# Mutating an antibody Fv against a bacterial HTH luxR-type domain-containing protein

The target is a bacterial HTH luxR-type domain-containing protein, with the sequence: MQRPKLADAYARLTRRERQVLAWVAEGKTNAEIGHILETSTRTIAKHLEHIFEKLGVESRTAAARVVFEMRPKRDGRSRNPRKGSTRKRRP

The starting Fv, numbered sequentially along each chain: VH: QVQLVQSGGGVVQPRRSLRLSCAASGFSFGYYNMHWVRQAPGKGLEWVAVIFKSADLKYYADSVKGRFTVSRDNSKNTLYLQMNSLRAEDTSVYYCARPDDRLRVGGRSVWAFDTWGQGTLVTVSS VL: QPVLTQPPSASGSPGQRVTISCSGSSSNDGFSGVNWYQQLPGTAPKLLIYSNNNRPSGVPDRFSGSKSGTSASLAISGLQSEDEAVYYCAAGDFGRSVRVVFGGGTKLTVL

Modelled complex:
């Protein structure tokens, strides 16, 4: 199964949906996002249902990854191949 | 080299305006939330503002709300702070700072500033 | 308003171990982990510790951090004269508002 291009799917998000997604990418819970955006936890959950549907993802982790993967591409690269590998190093 | 180079400071009279600039290099600027932090002479650090990489999200310290505006131009890799209605208590060294988006614990961003500009002095004096 | 409280000063002799405390008023879900910065005179702050106890690349392992409840601590072992600086704790506060809170700073003197 092929997903739509991430840029096209992201462009279909409403402004509010993009705000919710940005906080999801910061690791915030629905309750925290509701507090930050001055709305209910239930409203945030509704936004996430629509975000998941529009992005074609099934989890918060996958949705958060879309924010990271919207990076500008460099010449000759489609994606940073080391993004998902363990890159935290002990000092 | 990851680097933030600042400009635009100086001495101004109260109620006047200044715009600070912070030019970024060595990283994908558009993928990072960016912050301003200030330090009054002889005093501690005070967080001023954040602008998110996406979604037109900006947040300000209560001490500057309504007077300061943070903005960015991703095509120029530059962060800005527009400071209006300046007061004597705004006298500070202003730093731009980048949180390291890779520093996550339990999937949560920690907003740890791994890169700082060199600082720009703003003096508000009669 | 959440506050991060640090002692205004600390001291130690070369080779000794010094700890600097950082006490917060909240440990709820709205607070991030505690980060620590070193500021040498006339310079920008430098990240020493992130998220309570993690050391970024290039920071010597004689710097360590911990947190228990609402209290965080920076420890410096094997104290050296170049460690003389001001040390700040900081955390994101995402409760009623979005902000970063700094402690007042601790001036470390090496005797």
């Amino acid at each position: 199964m092929q997903r739509p291009k991430l840029a096209d799917a992201y462009a279909r998000l409403t402004r509010r949906e993009r705000q919710v997604l940005a906080w999801v990418a910061e690791g915030k819970t629905n309750a925290e996002i509701g507090h930050i955006l001055e709305t209910s936890t239930r409203t945030i959950a509704k936004h996430l249902e629509h975000i998941f549907e529009k992005l074609g993802v099934e989890s918060r982790t996958a949705a958060a990854r879309v924010v990271f993967e919207m990076r500008p591409k460099r010449d000759g690269r489609s994606r940073n191949p080391r993004k998902g590998s363990t890159r935290k190093r002990r000092p | 080299q990851v680097q933030l180079v600042q400009s635009g400071g100086g001495v101004v009279q109260p109620r006047r305006s200044l715009r600070l600039s912070c030019a970024a290099s060595g990283f994908s600027f558009g993928y990072y939330n960016m912050h301003w932090v200030r330090q009054a002479p002889g005093k501690g650090l005070e967080w001023v503002a954040v602008i998110f990489k996406s979604a037109d999200l900006k947040y300000y310290a209560d001490s500057v709300k309504g007077r300061f505006t943070v903005s960015r131009d991703n095509s120029k890799n530059t962060l800005y702070l527009q400071m209006n209605s300046l007061r004597a208590e705004d006298t500070s060294v202003y730093y731009c700072a980048r949180p390291d988006d890779r520093l996550r614990v339990g999937g949560r961003s920690v907003w740890a500033f791994d890169t700082w500009g060199q600082g720009t002095l703003v003096t508000v004096s009669s | 308003q959440p506050v991060l409280t640090q002692p205004p000063s600390a001291s130690g002799s070369p080779g000794q171990r010094v700890t600097i405390s950082c006490s917060g008023s909240s440990s709820n879900d709205g607070f991030s982990g505690v980060n620590w910065y070193q500021q040498l005179p006339g310079t920008a702050p430098k990240l020493l510790i992130y998220s309570n106890n993690n050391r970024p690349s290039g920071v010597p392992d004689r710097f360590s951090g911990s947190k228990s409840g609402t209290s965080a601590s920076l420890a410096i072992s094997g104290l050296q004269s170049e460690d003389e600086a001001v040390y700040y704790c900081a955390a994101g506060d995402f409760g009623r508002s979005v902000r970063v809170v700094f402690g007042g700073g601790t001036k470390l003197t090496v005797l």

All structures and binding effects here are computed estimates and would need confirming by experiment.

## 1. Heavy-chain D101N

Carrying heavy-chain D101N, the complex is predicted to be far less stable than with the incumbent, our best design so far and for now the starting Fv. D101, in CDR-H3, lies near the target's E26, so removing its negative charge might seem a relief. Yet the asparagine mutant has no reliable docked position. The contacts don't explain this, and D101 stays.

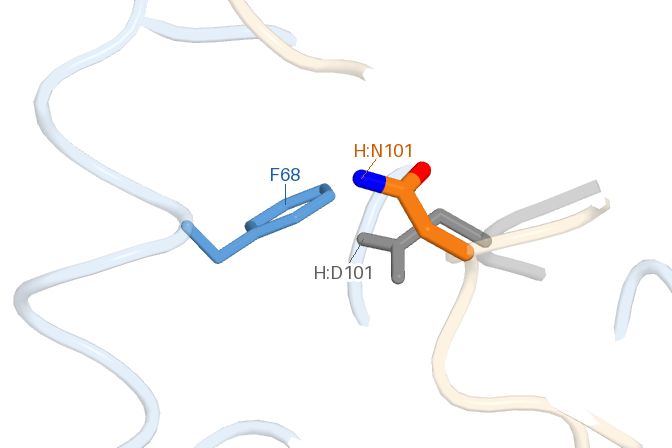
Heavy-chain D101N overlaid on the incumbent's pose near target F68, with the old side chain gray, the new one orange and target residues blue. Here and below, any dashes link polar atoms that lie close in one sampled model; some don't hold up in repeat predictions, and the text doesn't count them.

## 2. Heavy-chain Y31D

My guess from the prediction is that heavy-chain Y31D greatly weakens binding. This CDR-H1 tyrosine lies against the target's M70, R71 and P72, where a helix gives way to a loop, and hydrogen-bonds to the backbone of M70 and R71. With aspartate, the model cannot place the Fv with confidence. A short, charged side chain probably replaces neither the ring's surface nor the hydroxyl's reach.

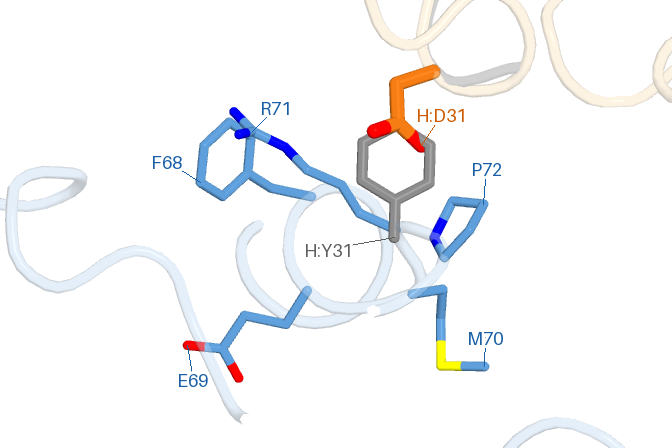
Heavy-chain Y31D overlaid on the incumbent's pose, beside target F68 through P72.

## 3. Heavy-chain L57Y/R104N

For the heavy-chain L57Y/R104N mutant, predicted binding is much worse, and the docking becomes uncertain. L57 in CDR-H2 rests on the target's helical Q19 and W23, while R104 in CDR-H3 hydrogen-bonds to the backbone of target A25. Tyrosine may crowd the helix, or asparagine may be too short to reach it, but the paired change cannot tell us which.

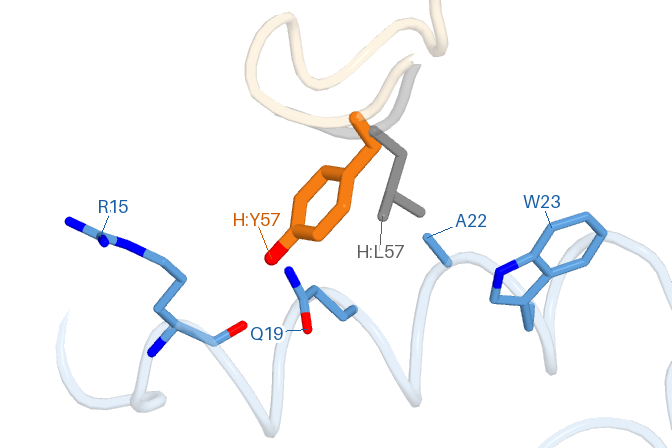
Heavy-chain L57Y overlaid on the incumbent's pose, with target R15, Q19, A22 and W23.

## 4. Heavy-chain R102Y/W111F

Benchmarked against the incumbent, heavy-chain R102Y/W111F ranks far lower for predicted binding and gives no trustworthy pose. Both sites are in CDR-H3. R102 has no persistent contact, whereas W111 leans on the target's W23 and hydrogen-bonds to its E26. Phenylalanine lacks the indole NH for that bond, which makes it my suspect, although neither mutation is tested alone.

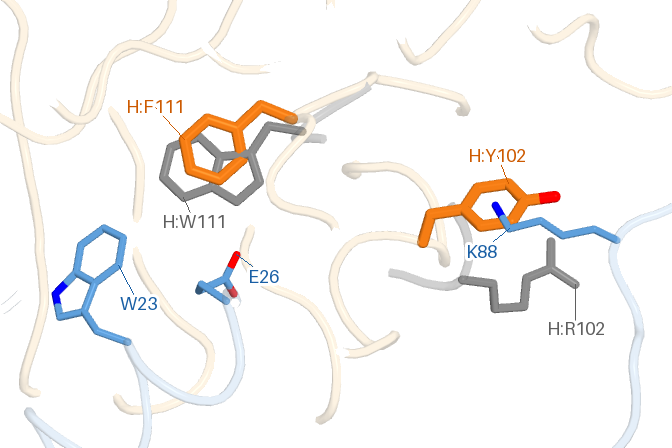
Heavy-chain R102Y/W111F overlaid on the incumbent's pose, with target W23, E26 and K88.

## 5. Heavy-chain N33D/S109L

The Fv with heavy-chain N33D/S109L is expected to bind far less tightly than the incumbent. N33 in CDR-H1 and S109 in CDR-H3 both hydrogen-bond to the target's E26, and S109 also nestles against it and pairs with its backbone. The mutant finds no convincing placement. Aspartate would face the glutamate with a like charge, and leucine would swap a hydroxyl for bulk, so either could be responsible.

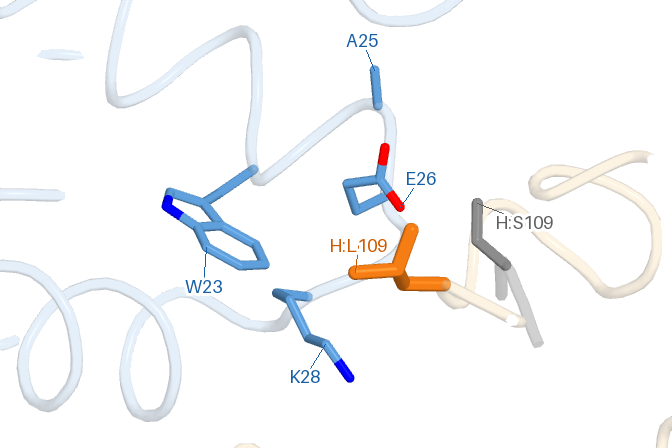
Heavy-chain S109L overlaid on the incumbent's pose, with target W23, A25, E26 and K28.

## 6. Heavy-chain Y31V

With heavy-chain Y31V, the modelled complex appears much less stable than the incumbent's, and its geometry is unresolved. Valine is neutral, so the aspartate result is unlikely to be just a matter of charge. It is also too short to cover target M70 through P72 as tyrosine does, and has no hydroxyl to offer their backbone.

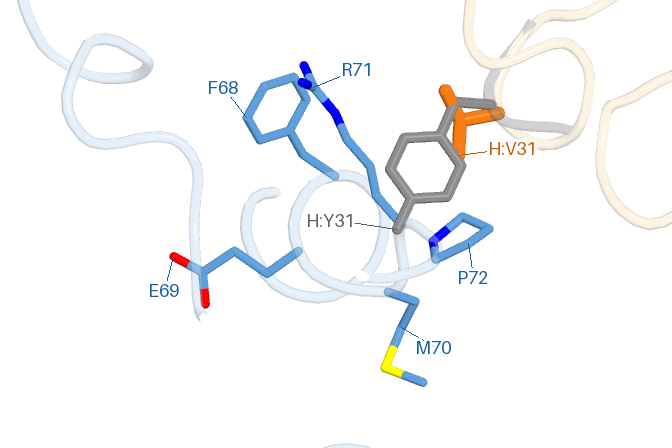
Heavy-chain Y31V overlaid on the incumbent's pose, beside target F68 through P72.

## 7. Heavy-chain R108S

My reading is that heavy-chain R108S leaves predicted binding about unchanged. This CDR-H3 arginine lies on the target's loop residue G27, hydrogen-bonds to its backbone and forms a salt bridge with target E32, though it also comes near the positive K28. Serine only grazes target E26 through K28, and as the Fv shifts, heavy-chain Y31 comes off target P72. Perhaps relief from repulsion offsets the losses, or the arginine simply contributes little. The incumbent stands.

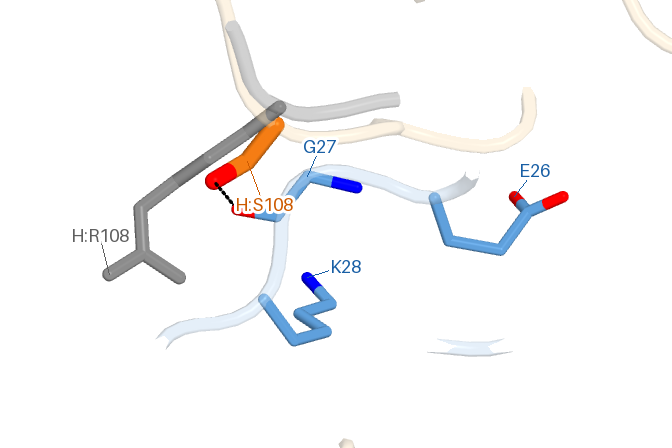
Heavy-chain R108S near target E26, G27 and K28, with the incumbent overlaid on the new pose.

## 8. Heavy-chain R108K

For the heavy-chain R108K mutant, the interface is computed to bind about as well as the incumbent's. In a shifted pose, lysine keeps the packing on target G27 and the salt bridge to target E32, but loses both the backbone bond and the close approach to target K28. Since serine does equally well, this position seems tolerant. R108 stays.

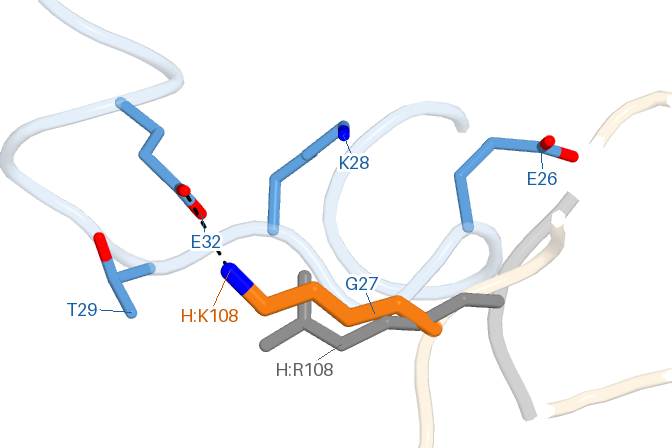
Heavy-chain R108K beside target E26, G27, K28, T29 and E32.

## 9. Heavy-chain Y31M

Set against the incumbent, heavy-chain Y31M ranks far lower for predicted binding, with no dependable pose. Methionine is long and hydrophobic, but it is flexible and cannot donate tyrosine's hydrogen bond. Together with aspartate and valine, it suggests that the target's M70 to P72 stretch prefers a flat ring, a hydroxyl, or both.

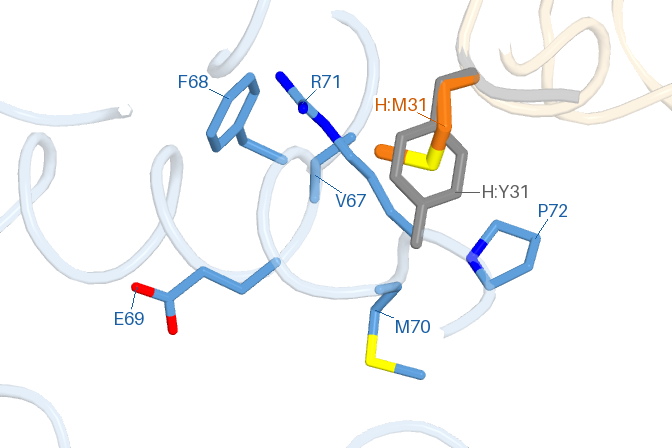
Heavy-chain Y31M overlaid on the incumbent's pose, beside target V67 through P72.

## 10. Heavy-chain K53F

The Fv with heavy-chain K53F should, by the prediction, bind more tightly than the incumbent. The CDR-H2 lysine hardly meets the target's helical V67, whereas phenylalanine packs against it. A nonpolar ring probably suits that surface better than a charged amine.

The Fv also resettles. Heavy-chain S28 reaches target P72, heavy-chain D56 reaches target R15, and heavy-chain Y31 bonds through its own backbone to target R71, while light-chain G95 loses its bond to target H35. Some of the gain may lie in this rearrangement. K53F becomes the incumbent.

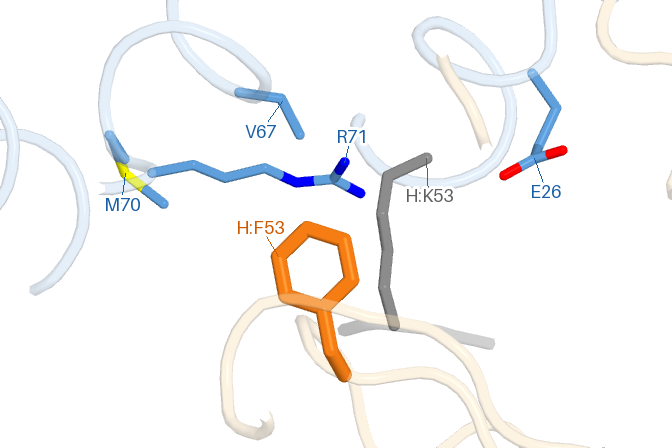
Heavy-chain K53F with target E26, V67, M70 and R71.

## 11. Heavy-chain Y59N

Once it carries heavy-chain Y59N, the complex is predicted to be far less stable than the incumbent's. Y59 in CDR-H2 both packs against and hydrogen-bonds to the target's W23, while asparagine makes no lasting contact. As the Fv moves, heavy-chain L57 leaves target Q19 and light-chain F94 leaves target W23 and K28. Light-chain G95 and S97 gain backbone bonds to target K28, and light-chain R96 meets target E32, but these do not compensate. I infer that Y59 helps hold the whole cluster around the target's tryptophan.

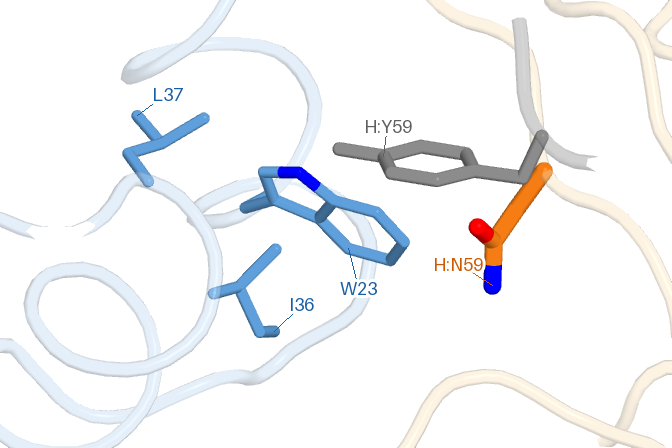
Heavy-chain Y59N with target W23, I36 and L37.

## 12. Heavy-chain P99Q/L103F

Going by the prediction, I expect heavy-chain P99Q/L103F to strengthen binding. Neither original CDR-H3 residue keeps a contact with the target. In the adjusted pose, Q99 hydrogen-bonds to target E26, joining heavy-chain N33, S109 and W111, while F103 still finds no regular partner. A neutral amide suits an acidic side chain, making Q99 the likelier contributor, though this mutant alone cannot separate the two. Both pass into the new incumbent.

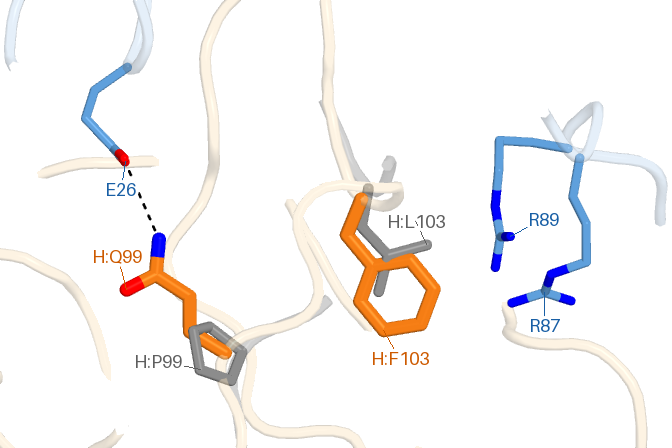
Heavy-chain P99Q/L103F with target E26, R87 and R89, and the previous incumbent overlaid on the new pose.

## 13. Heavy-chain S54L

For the heavy-chain S54L mutant, the modelled interface binds better. The CDR-H2 serine only brushes the target's Y10. Leucine fits among target Y10, L21, A22, V67 and M70, and its backbone hydrogen-bonds to that tyrosine. These helical residues form a largely hydrophobic patch, and covering it with a branched nonpolar side chain plausibly explains the gain. The pose adjusts too, bringing heavy-chain A55 against target Q19. S54L joins the incumbent.

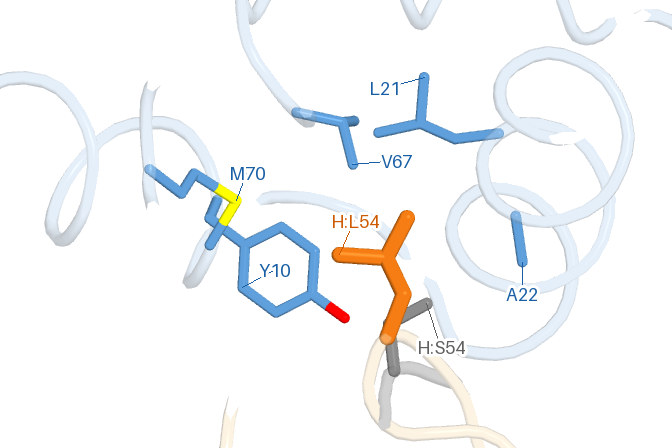
Heavy-chain S54L among target Y10, L21, A22, V67 and M70, with the previous incumbent overlaid on the new pose.

## 14. Heavy-chain Y31P

Compared with the incumbent, heavy-chain Y31P ranks lower for predicted binding. Proline retains the backbone bond to target R71 and the packing on R71 and P72, but gives up target M70. In the shifted pose, heavy-chain F53 meets target R71 and heavy-chain R98 moves away from target R77. Again, tyrosine's broad coverage seems to matter. The drop is milder than for the other replacements here, but the background has changed, so proline need not be the better substitute.

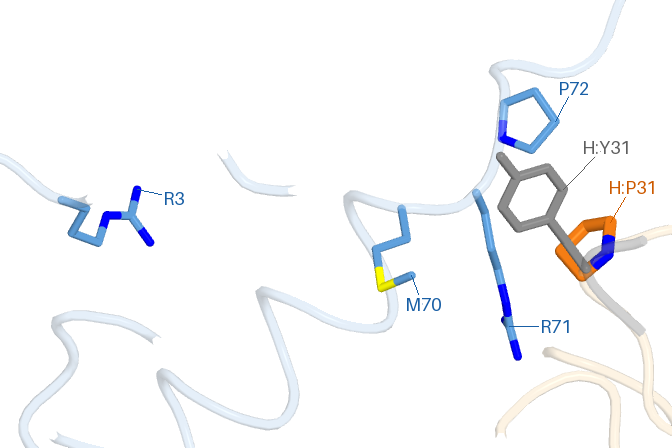
Heavy-chain Y31P with target R3, M70, R71 and P72.

## 15. Heavy-chain F103L

The Fv with heavy-chain F103L is predicted to bind about as tightly as the incumbent. By now F103 rests on R87 in the target's C-terminal loop, and restoring leucine removes that contact at no evident cost. This points to P99Q as the useful half of the earlier pair, although S54L has been added since. F103 remains in the incumbent.

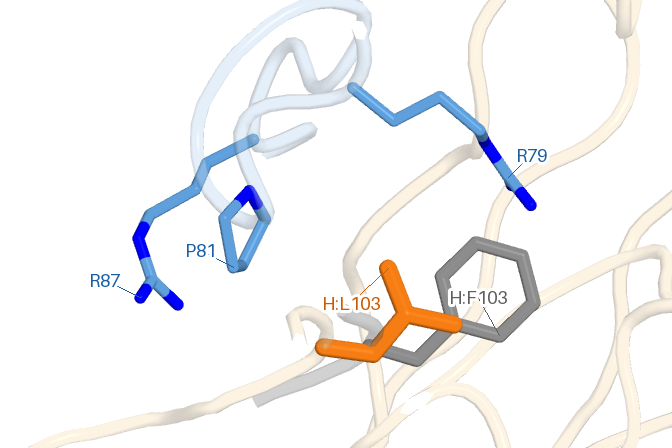
Heavy-chain F103L near target R79, P81 and R87.

## 16. Light-chain G95A

Carrying light-chain G95A, the modelled complex appears about as stable as the incumbent's. This CDR-L3 glycine no longer holds a contact, and alanine recovers the backbone bond to target H35 seen in the starting Fv. The pose shifts, parting heavy-chain R98 from target R77. The bond to H35 seems to count for little, since K53F came out ahead while losing it. Glycine stays.

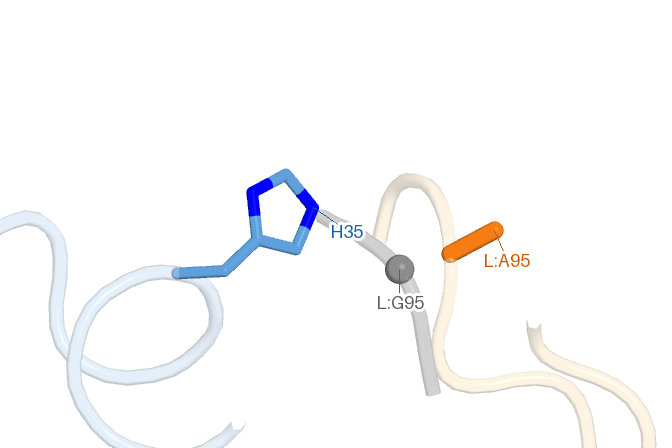
Light-chain G95A beside target H35.

## 17. Heavy-chain A55P/R98E

My inference from the model is that heavy-chain A55P/R98E weakens binding. In CDR-H2, A55 lies on target R18 and Q19, and proline keeps only R18. In CDR-H3, R98 sits near the like-charged target R77, whereas glutamate forms a salt bridge with target R74. The Fv shifts, and heavy-chain D101 and R104 come against target F68.

However, heavy-chain L54 loses its backbone bond to target Y10, and heavy-chain D56 loses its salt bridge to target R15 and its backbone bond to target Q19. Those losses flank the proline, so I suspect it distorts CDR-H2, but neither mutation is isolated. Neither is kept.

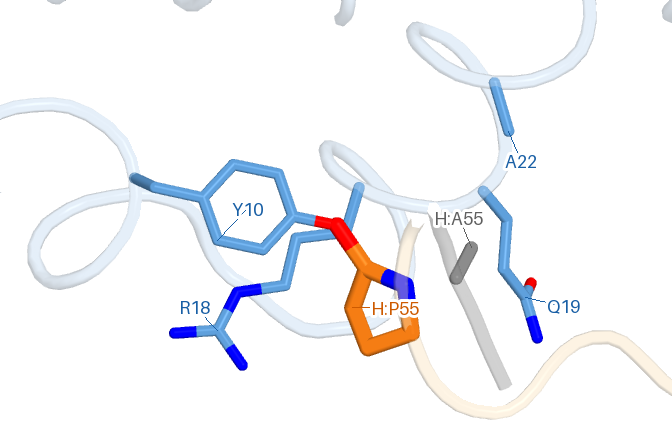
Heavy-chain A55P with target Y10, R18, Q19 and A22.

## 18. Heavy-chain R102K/light-chain N54L

For the heavy-chain R102K/light-chain N54L mutant, predicted binding is essentially no different. Heavy-chain R102 now lies against target R77 and R87 despite their shared charge, and light-chain N54 in CDR-L2 skims target S85 and T86. Neither replacement holds a contact, and the shift also separates heavy-chain R98 from target R77. Lost packing may balance reduced repulsion, or this target loop may contribute little. The incumbent is retained.

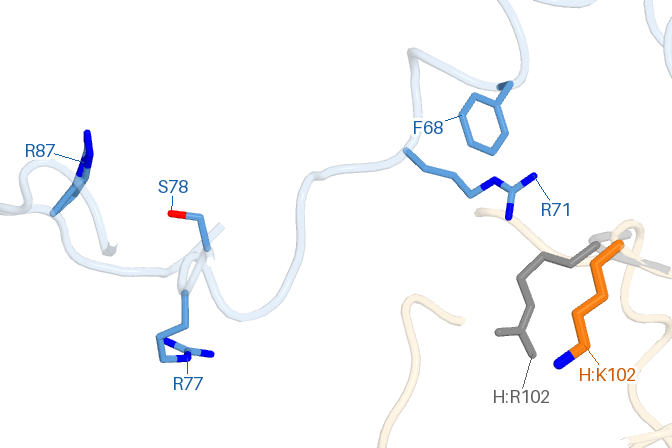
Heavy-chain R102K with target F68, R71, R77, S78 and R87.

## What the predictions favor for this target

The best design carries heavy-chain K53F/S54L/P99Q/L103F and ranks far above the starting Fv for predicted binding, with a confidently modelled interface.

Its sequence is: VH: QVQLVQSGGGVVQPRRSLRLSCAASGFSFGYYNMHWVRQAPGKGLEWVAVIFFLADLKYYADSVKGRFTVSRDNSKNTLYLQMNSLRAEDTSVYYCARQDDRFRVGGRSVWAFDTWGQGTLVTVSS VL: QPVLTQPPSASGSPGQRVTISCSGSSSNDGFSGVNWYQQLPGTAPKLLIYSNNNRPSGVPDRFSGSKSGTSASLAISGLQSEDEAVYYCAAGDFGRSVRVVFGGGTKLTVL

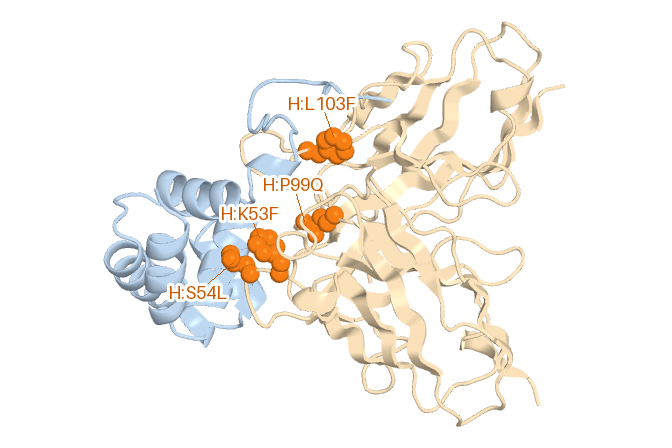
The final complex, with the target pale blue, the Fv pale orange and side chains that differ from the start shown as orange spheres.

The predictions favor a binder centered on the target's W23 and E26. The tryptophan takes aromatic and aliphatic partners, namely heavy-chain F52, L57, Y59 and W111 and light-chain F94 and V98, with the clearest evidence for Y59. The glutamate takes neutral hydrogen-bond donors, namely heavy-chain N33, Q99, S109 and W111.

Alongside, the target's Y10, L21, A22, V67 and M70 favor hydrophobic cover, supplied by heavy-chain L54. Phenylalanine is preferred to lysine at heavy-chain 53, though its contact with V67 is not a steady feature of the final model. Target M70 through P72 favors tyrosine at heavy-chain 31 over every replacement tried. Heavy-chain 103 and 108 and light-chain 95 look more forgiving.

The predictions argue against shrinking heavy-chain Y31 or Y59 and, less directly, against removing donors around target E26 or putting proline at heavy-chain 55. They also caution against neutralizing a charge just because it looks misplaced: heavy-chain D101 starts near the target's E26, yet asparagine fares far worse there, and in the final model the aspartate forms a salt bridge with target R71.